# Fitting a nanobody to a phytocyanin surface

How does a binder grip a surface made mostly of loops, where greasy side chains, acidic groups and exposed backbone lie close together? Each needs a different partner to make up for the water it loses on binding. This site belongs to a phytocyanin domain-containing protein from Erythranthe guttata, and the binder is a nanobody.

Target sequence: MALKKLVVVLLGVMLESNKVDATVWNVGDHGWTFDVQGWESGKNFMAGDTLVFNYKVGDHSVTIVNESNYKECIVPEDAIIYSSGHDEFVLNKGITYFTCGILGHCTAGMHIAPYAA

Starting nanobody: QVQLQESGGGLVQAGGSLRLSCAASGQINSDFIMGWFRQAPGKEREFVALINLRNGKTYYADSVQGRFTISRDNAETTVYLQMNSLKPEDTAVYYCAAQRIRRGPGRGSKDYWGQGTQVTVSS

The predicted pose of the binder on its target:
Amino acid sequence: MALKKLVVVLLGVMLESNKVDATVWNVGDHGWTFDVQGWESGKNFMAGDTLVFNYKVGDHSVTIVNESNYKECIVPEDAIIYSSGHDEFVLNKGITYFTCGILGHCTAGMHIAPYAA
Amino acid sequence: QVQLQESGGGLVQAGGSLRLSCAASGQINSDFIMGWFRQAPGKEREFVALINLRNGKTYYADSVQGRFTISRDNAETTVYLQMNSLKPEDTAVYYCAAQRIRRGPGRGSKDYWGQGTQVTVSS
């Protein structure tokens, strides 16, 4: 009984101590807002980095779309839309296409397409 | 379940003014954003002005800031676009649109569109 508890605790502690470091990026110089377009340019994102989208609840949303929908500012009916005011996304290798799903906001510049190595 | 009808388009000389109206009917409420888009021949549809029906916040495209004003009538869900200091480059079909804003994770909301009203600004 006691020996099993000790082994589980030790393994849990050892696993937690091996967590991979990652960079946390706050999206946009003024948060997730209309001046965000092009913010990702010139930045060196890596797979495993986290993007944080900060905004006032009700002002914006965040969704991931494919390349064609990103370019056309289309949010499919089955897309998952996040609107908590503080949304976090871990980047996979390659390009991820983020857009605001609120009417007119993508067309007004609220989309970014970071590349992560 | 939302129907939108634009009115107020027409021909106007440069420097003139025009007011567009968008009457909304059906299940529209304060959880919606409404606004105006425009499409000139050979160009993509572009954002013009938006109003959040809950808090009254407005947003404008840079090309119309200071010249156009979006507003609403509280008695009916009618949204207006007052267009002042009109320029020939404002010539387009103007569309009213509406979308329900979500407050948490969920499936995307349907966009509702009117049929459009022509605005032509002559030199």
């Amino acid at each position: 009984m006691a020996l099993k508890k000790l082994v589980v605790v030790l393994l849990g502690v050892m696993l937690e101590s091996n967590k991979v470091d990652a960079t946390v990026w706050n999206v946009g110089d003024h948060g997730w807002t209309f001046d965000v377009q092009g913010w990702e340019s010139g930045k060196n994102f890596m797979a495993g980095d986290t993007l944080v989208f900060n905004y006032k609840v009700g002002d914006h949303s965040v969704t991931i779309v494919n390349e064609s929908n990103y370019k056309e500012c289309i949010v499919p009916e089955d897309a998952i839309i996040y609107s908590s005011g503080h949304d976090e996304f871990v980047l996979n290798k390659g390009i991820t296409y983020f857009t605001c799903g609120i009417l007119g906001h993508c067309t007004a510049g609220m989309h970014i397409a970071p590349y992560a190595a | 379940q939302v129907q939108l009808q634009e009115s107020g388009g027409g021909l106007v000389q440069a420097g003139g003014s025009l007011r567009l109206s968008c009457a909304a009917s059906g299940q529209i409420n304060s959880d919606f954003i409404m606004g105006w888009f425009r499409q000139a021949p050979g160009k993509e549809r572009e954002f013009v002005a938006l109003i959040n029906l809950r808090n009254g916040k407005t947003y404008y495209a840079d090309s119309v800031q200071g010249r156009f004003t979006i507003s609403r009538d509280n008695a009916e869900t009618t949204v207006y676009l007052q267009m002042n200091s009109l320029k020939p480059e404002d010539t387009a079909v103007y569309y009213c649109a509406a979308q329900r804003i979500r407050r948490g994770p969920g499936r995307g909301s349907k966009d509702y569109w009117g049929q459009g009203t022509q605005v032509t600004v002559s030199s």

All structures and binding outcomes here are computed estimates, and none has been measured. Numbering runs sequentially along each chain, without an antibody scheme. Residues are the binder's unless labelled as the target's, and each mutant is compared with the parent sequence, the best design so far.

## 1. P105T

Q: Is the P105T mutant predicted to bind more strongly or more weakly than the starting nanobody?

A: Much more strongly. With Pro105 in CDR3, the nanobody has no reliable placement on the target. With Thr105 it docks, resting that side chain against target Tyr82. Removing proline's ring may let the loop take a shape that suits this surface. P105T is carried forward.

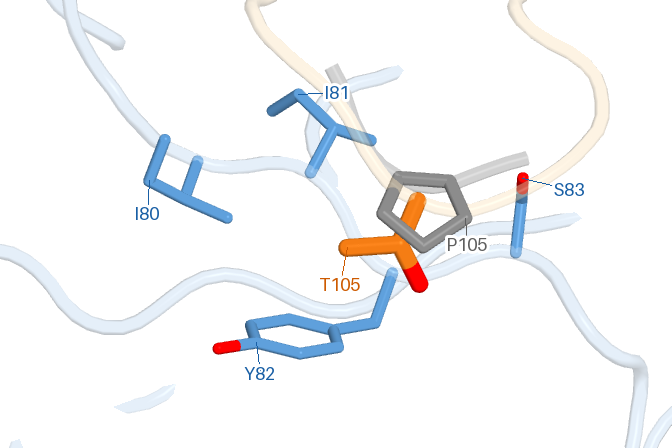
P105T beside target Ile80, Ile81, Tyr82 and Ser83, with the old side chain gray, the new one orange and target residues blue. The close-ups each come from a single predicted structure, whose polar contacts are dashed; the text counts only contacts that most of the models share.

## 2. Y59K

Q: Would Y59K be worth keeping for binding purposes?

A: Yes, predicted binding improves. In CDR2, Tyr59 lies against target Phe34 and Ala108 and hydrogen-bonds to target Asp35. Lys59 loses that bond but keeps both packing contacts. Its hydrocarbon stem seems able to replace the ring, and its charge may suit the acidic neighborhood, although no salt bridge appears. Y59K joins the parent sequence.

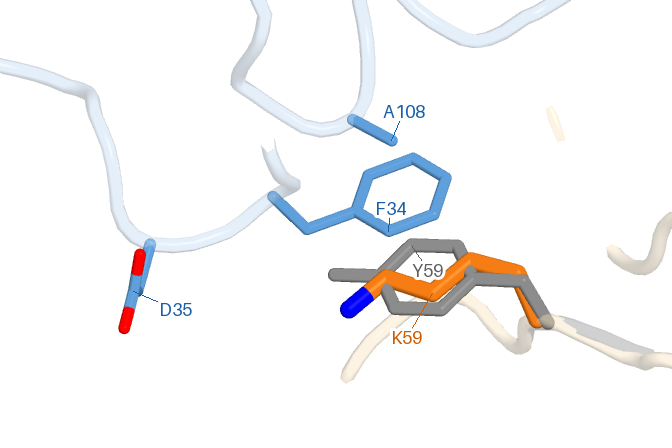
Y59K with target Phe34, Asp35 and Ala108.

## 3. G104N and R107M

Q: Is it true that G104N with R107M would leave binding unaffected?

A: Yes, predicted binding is essentially unaffected. Asn104 loses glycine's backbone hydrogen bond to target Ser83, and Met107 gives up arginine's packing and hydrogen bond with target Asp78. Meanwhile, Arg103 meets target Val57 and Gly108 forms a backbone hydrogen bond with target Glu77, which may offset the losses. Neither mutation is kept.

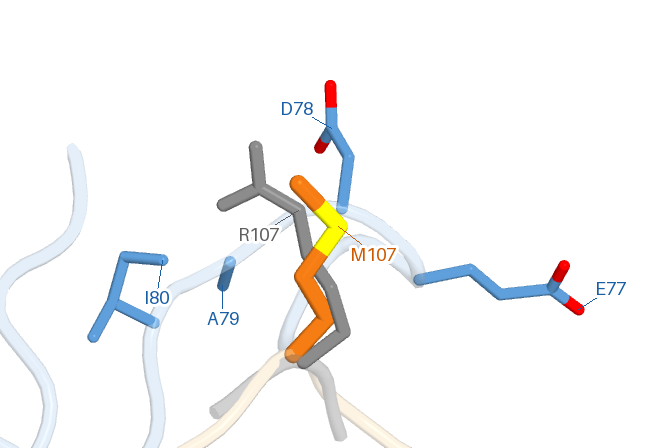
R107M with target Glu77, Asp78, Ala79 and Ile80.

## 4. L50A and G106L

Q: Do L50A and G106L make the nanobody stick better?

A: No, modelled binding is far worse. Leu50 in CDR2 covers target Leu103 and Gly104, whereas the shorter alanine hardly reaches that leucine. Leu106 preserves the backbone hydrogen bond to target Ile81, while contacts elsewhere rearrange. Lost hydrophobic packing is a plausible cause, but the two mutations cannot be separated. Both are dropped.

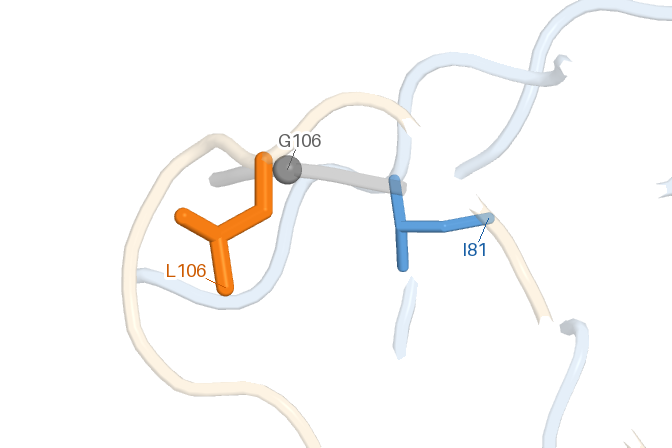
G106L with target Ile81.

## 5. I33T and A97W

Q: If we introduce I33T and A97W, should we expect improvement?

A: No, expect a steep decline. Ile33 in CDR1 touches target Ile102 and Leu103, and Ala97 in CDR3 meets the same leucine. The mutant has no dependable docking arrangement. Threonine may be too polar for this patch, tryptophan too bulky, or both. The parent sequence stands.

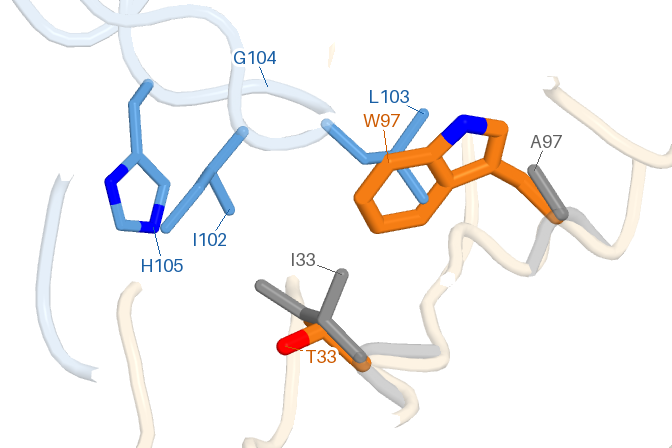
I33T and A97W laid onto the parent's pose, with target Ile102, Leu103, Gly104 and His105.

## 6. G104A and D111E

Q: Good or bad for binding: G104A with D111E?

A: Good, according to the prediction. Asp111 only grazes target Leu103, but glutamate, one methylene longer, settles against it. Ala104 loses the backbone hydrogen bond to target Ser83, whose backbone now bonds to Thr105. Arg103 gains packing and a hydrogen bond with target Val57, while Asn52 releases target Gly58 and Gln99 leaves target Ile102. Either mutation could supply the benefit, and both join the parent sequence.

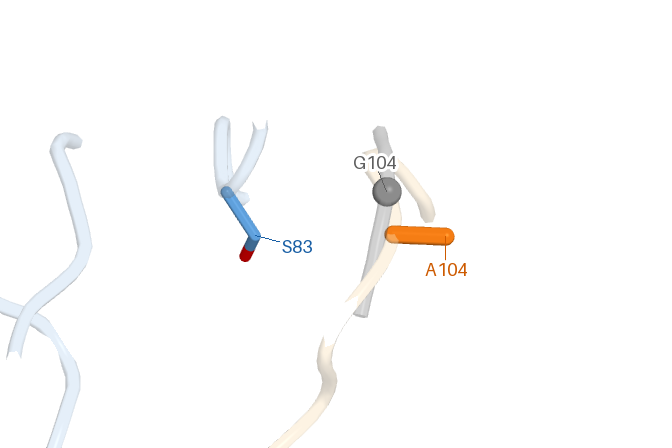
G104A with target Ser83.

## 7. G106D

Q: Is the G106D mutant a stronger or weaker binder than the parent sequence?

A: It is predicted to be much weaker. The backbone hydrogen bond to target Ile81 survives, Arg107 gains contact with target Ile80, and Arg103 loses its bond to target Val57. These modest changes hardly explain the drop. Perhaps a negative charge is unwelcome near target Glu77 and Asp78. Gly106 stays.

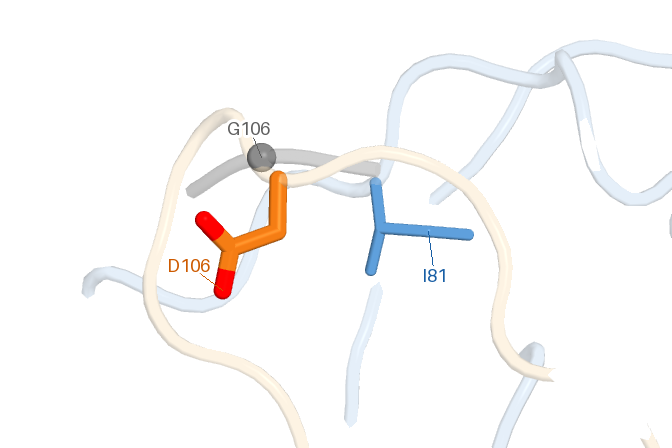
G106D with target Ile81.

## 8. K59N

Q: If K59N were adopted, would it be worth keeping?

A: No, computed binding declines. Lys59 spans target Phe34 and Ala108, whereas asparagine reaches only the phenylalanine. Tyrosine also spans both, so lysine's advantage over the two may combine reach with charge or flexibility. Lys59 stays.

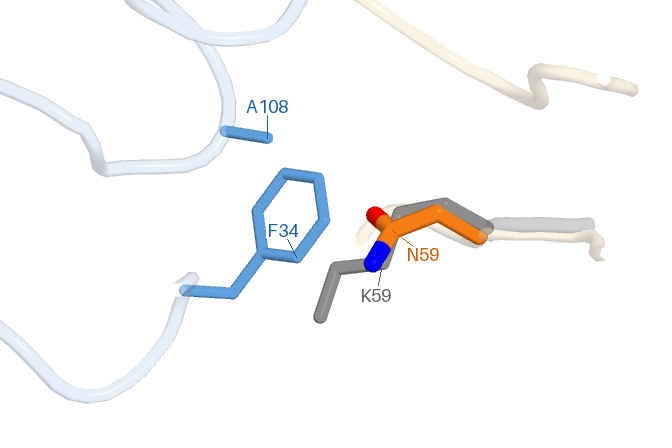
K59N with target Phe34 and Ala108.

## 9. I101F and R107L

Q: Would I101F with R107L leave binding unaffected?

A: No, predicted binding drops sharply. Phe101 keeps isoleucine's contacts with target Gly58 and Ile102, and Leu107 rests on target Asp78, which arginine only brushes in this parent. However, Arg103 and Thr105 lose their hydrogen bonds to the target backbone. Either mutation may disturb the fit of CDR3, and neither is kept.

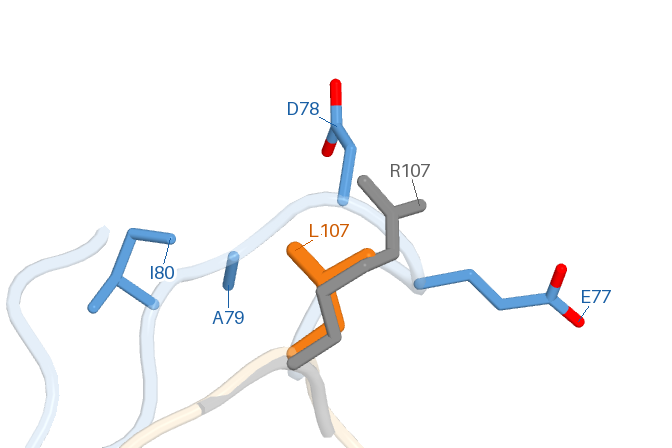
R107L with target Glu77, Asp78, Ala79 and Ile80.

## 10. G106V and E111W

Q: In your view, do G106V and E111W help the nanobody stick?

A: No, they make predicted binding far worse. In the parent, Gly106 bonds to the backbone of target Ile81 and Glu111 lies against target Leu103. The mutant cannot be placed with confidence. Branched valine may strain the loop, or tryptophan may crowd the leucine. Both are discarded.

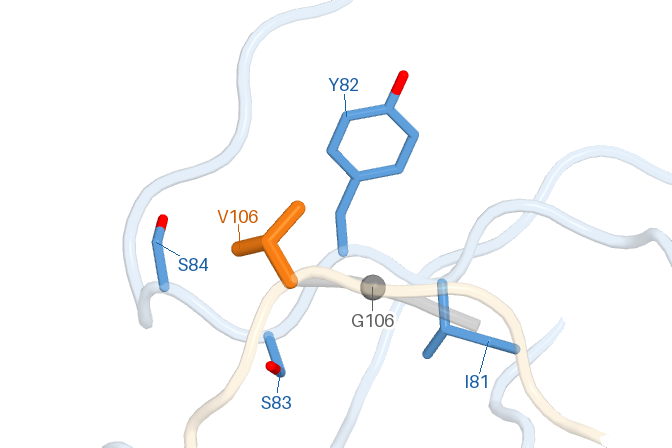
G106V with target Ile81, Tyr82, Ser83 and Ser84.

## 11. G108D

Q: Should we expect G108D to improve the binder?

A: No, expect a large decline. Gly108 only skims target Ala79 and Ile81, yet with aspartate no convincing complex emerges. The loop may need glycine's backbone freedom, or the target's acidic stretch may repel the new charge. Gly108 stays.

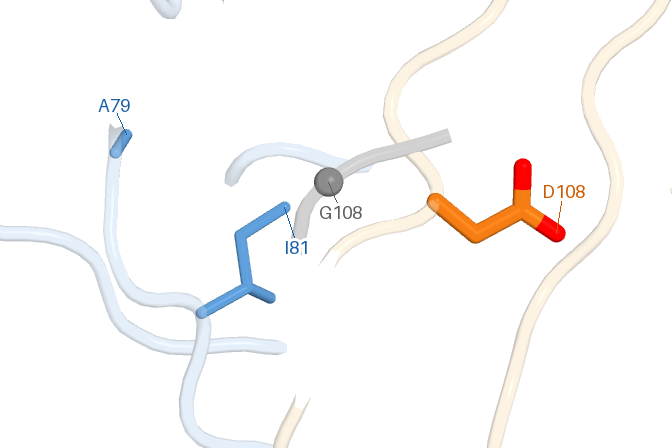
G108D with target Ala79 and Ile81.

## 12. N55T

Q: Good or bad for binding: N55T?

A: Neither, as modelled. Asn55 in CDR2 makes only glancing contact with target Asp59, and threonine finds no consistent partner, so there seems little to lose. The parent sequence is unchanged.

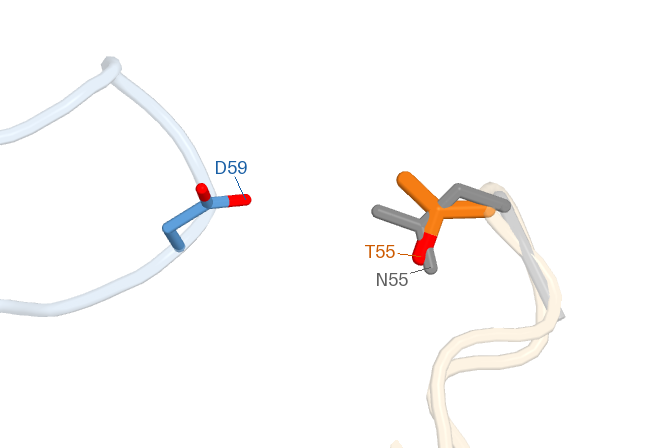
N55T with target Asp59.

## 13. K57N and G106M

Q: Is the mutant carrying K57N and G106M a stronger or weaker binder?

A: Neither, as it is predicted to be about on par with the parent sequence. Asn57 loses lysine's salt bridge to target Asp59, and Lys59 slips off target Ala108. Met106 retains the backbone bond to target Ile81, while Gln99 gains contact with target Ile102 and Arg107 with target Asp78 and Ile80. Gains may balance losses, and position 106 evidently can hold something larger than glycine. Neither mutation is kept.

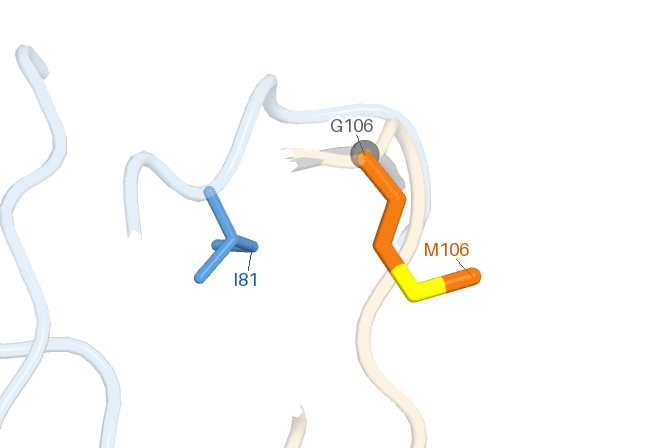
G106M with target Ile81.

## 14. I101Q and R107Y

Q: Would I101Q with R107Y be worth adopting?

A: No, predicted binding declines greatly. Ile101 lies against target Gly58 and Ile102, and Arg107 brushes the acidic stretch, but neither replacement holds a lasting contact. The nanobody shifts, parting Ile33 from target Ile102 and Leu50 from target Gly104. New contacts, including a salt bridge from Lys59 to target Asp59, apparently fail to compensate. Both mutations are dropped.

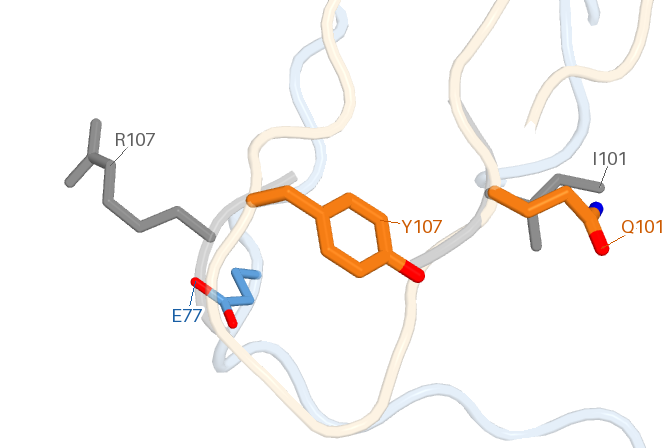
R107Y and I101Q with target Glu77, the parent laid onto the mutant's pose.

## 15. T105P

Q: Is it true that T105P would leave binding unaffected?

A: No, binding is expected to drop. Restoring proline removes threonine's packing against target Tyr82 and its hydrogen bond to the backbone of target Ser83. Ala104 picks up a bond to that serine, but Arg103 loses its bond to target Val57. As in the first mutant, threonine is favored, plausibly because proline is rigid and cannot donate a hydrogen bond. Thr105 stays.

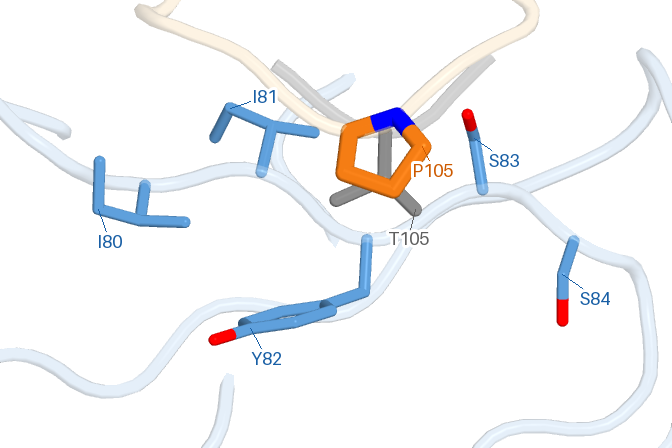
T105P with target Ile80 through Ser84.

## 16. Q99V

Q: Does Q99V make the nanobody stick better?

A: No, computed binding is far worse. Gln99 both presses against target Leu103 and hydrogen-bonds to its backbone. With valine, no trustworthy placement remains, probably because this shorter, nonpolar side chain offers neither the reach nor the bond. Gln99 stays.

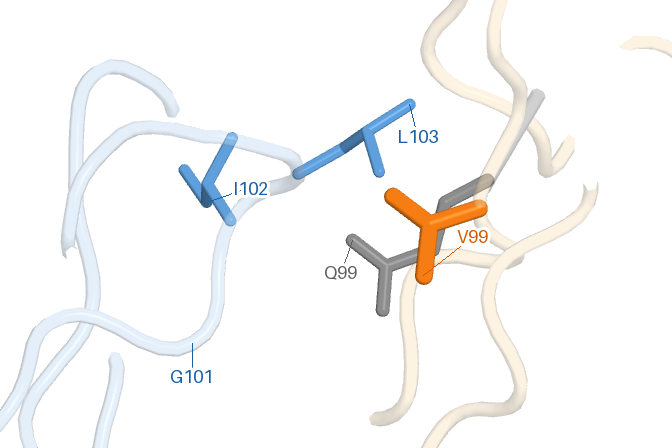
Q99V with target Gly101, Ile102 and Leu103.

## What this target wants

The best design overall carries Y59K, G104A, P105T and D111E. It has a confidently modelled interface and is predicted to bind far better than the start.

Final sequence: QVQLQESGGGLVQAGGSLRLSCAASGQINSDFIMGWFRQAPGKEREFVALINLRNGKTKYADSVQGRFTISRDNAETTVYLQMNSLKPEDTAVYYCAAQRIRRATGRGSKEYWGQGTQVTVSS

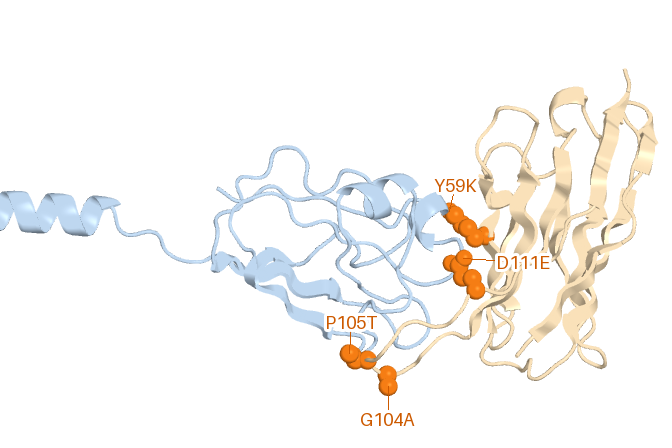
The final complex, with the target pale blue, the binder pale orange and side chains that differ from the start as orange spheres.

The predictions favor a snug, largely hydrophobic cradle around target Ile102, Leu103 and Gly104. Ile33, Phe37, Leu50, a small Ala97 and Ile101 form it, helped by the long Glu111 and by Gln99, which also bonds to the target backbone.

Along target Ile81 to Ser83, they favor threonine over proline at binder position 105, beside a backbone hydrogen bond from position 106. Elsewhere, a long, positive Lys59 suits target Phe34 and Ala108, Phe47 covers target Thr107 and Ala108, Lys57 pairs with target Asp59, and Arg103 holds target Val57.

The predictions disfavor aspartate at binder positions 106 and 108, valine at 99 and asparagine at 59. Shrinking the cradle's hydrophobic residues, making them polar or adding aromatic bulk there also looks risky, although that evidence comes only from paired mutations.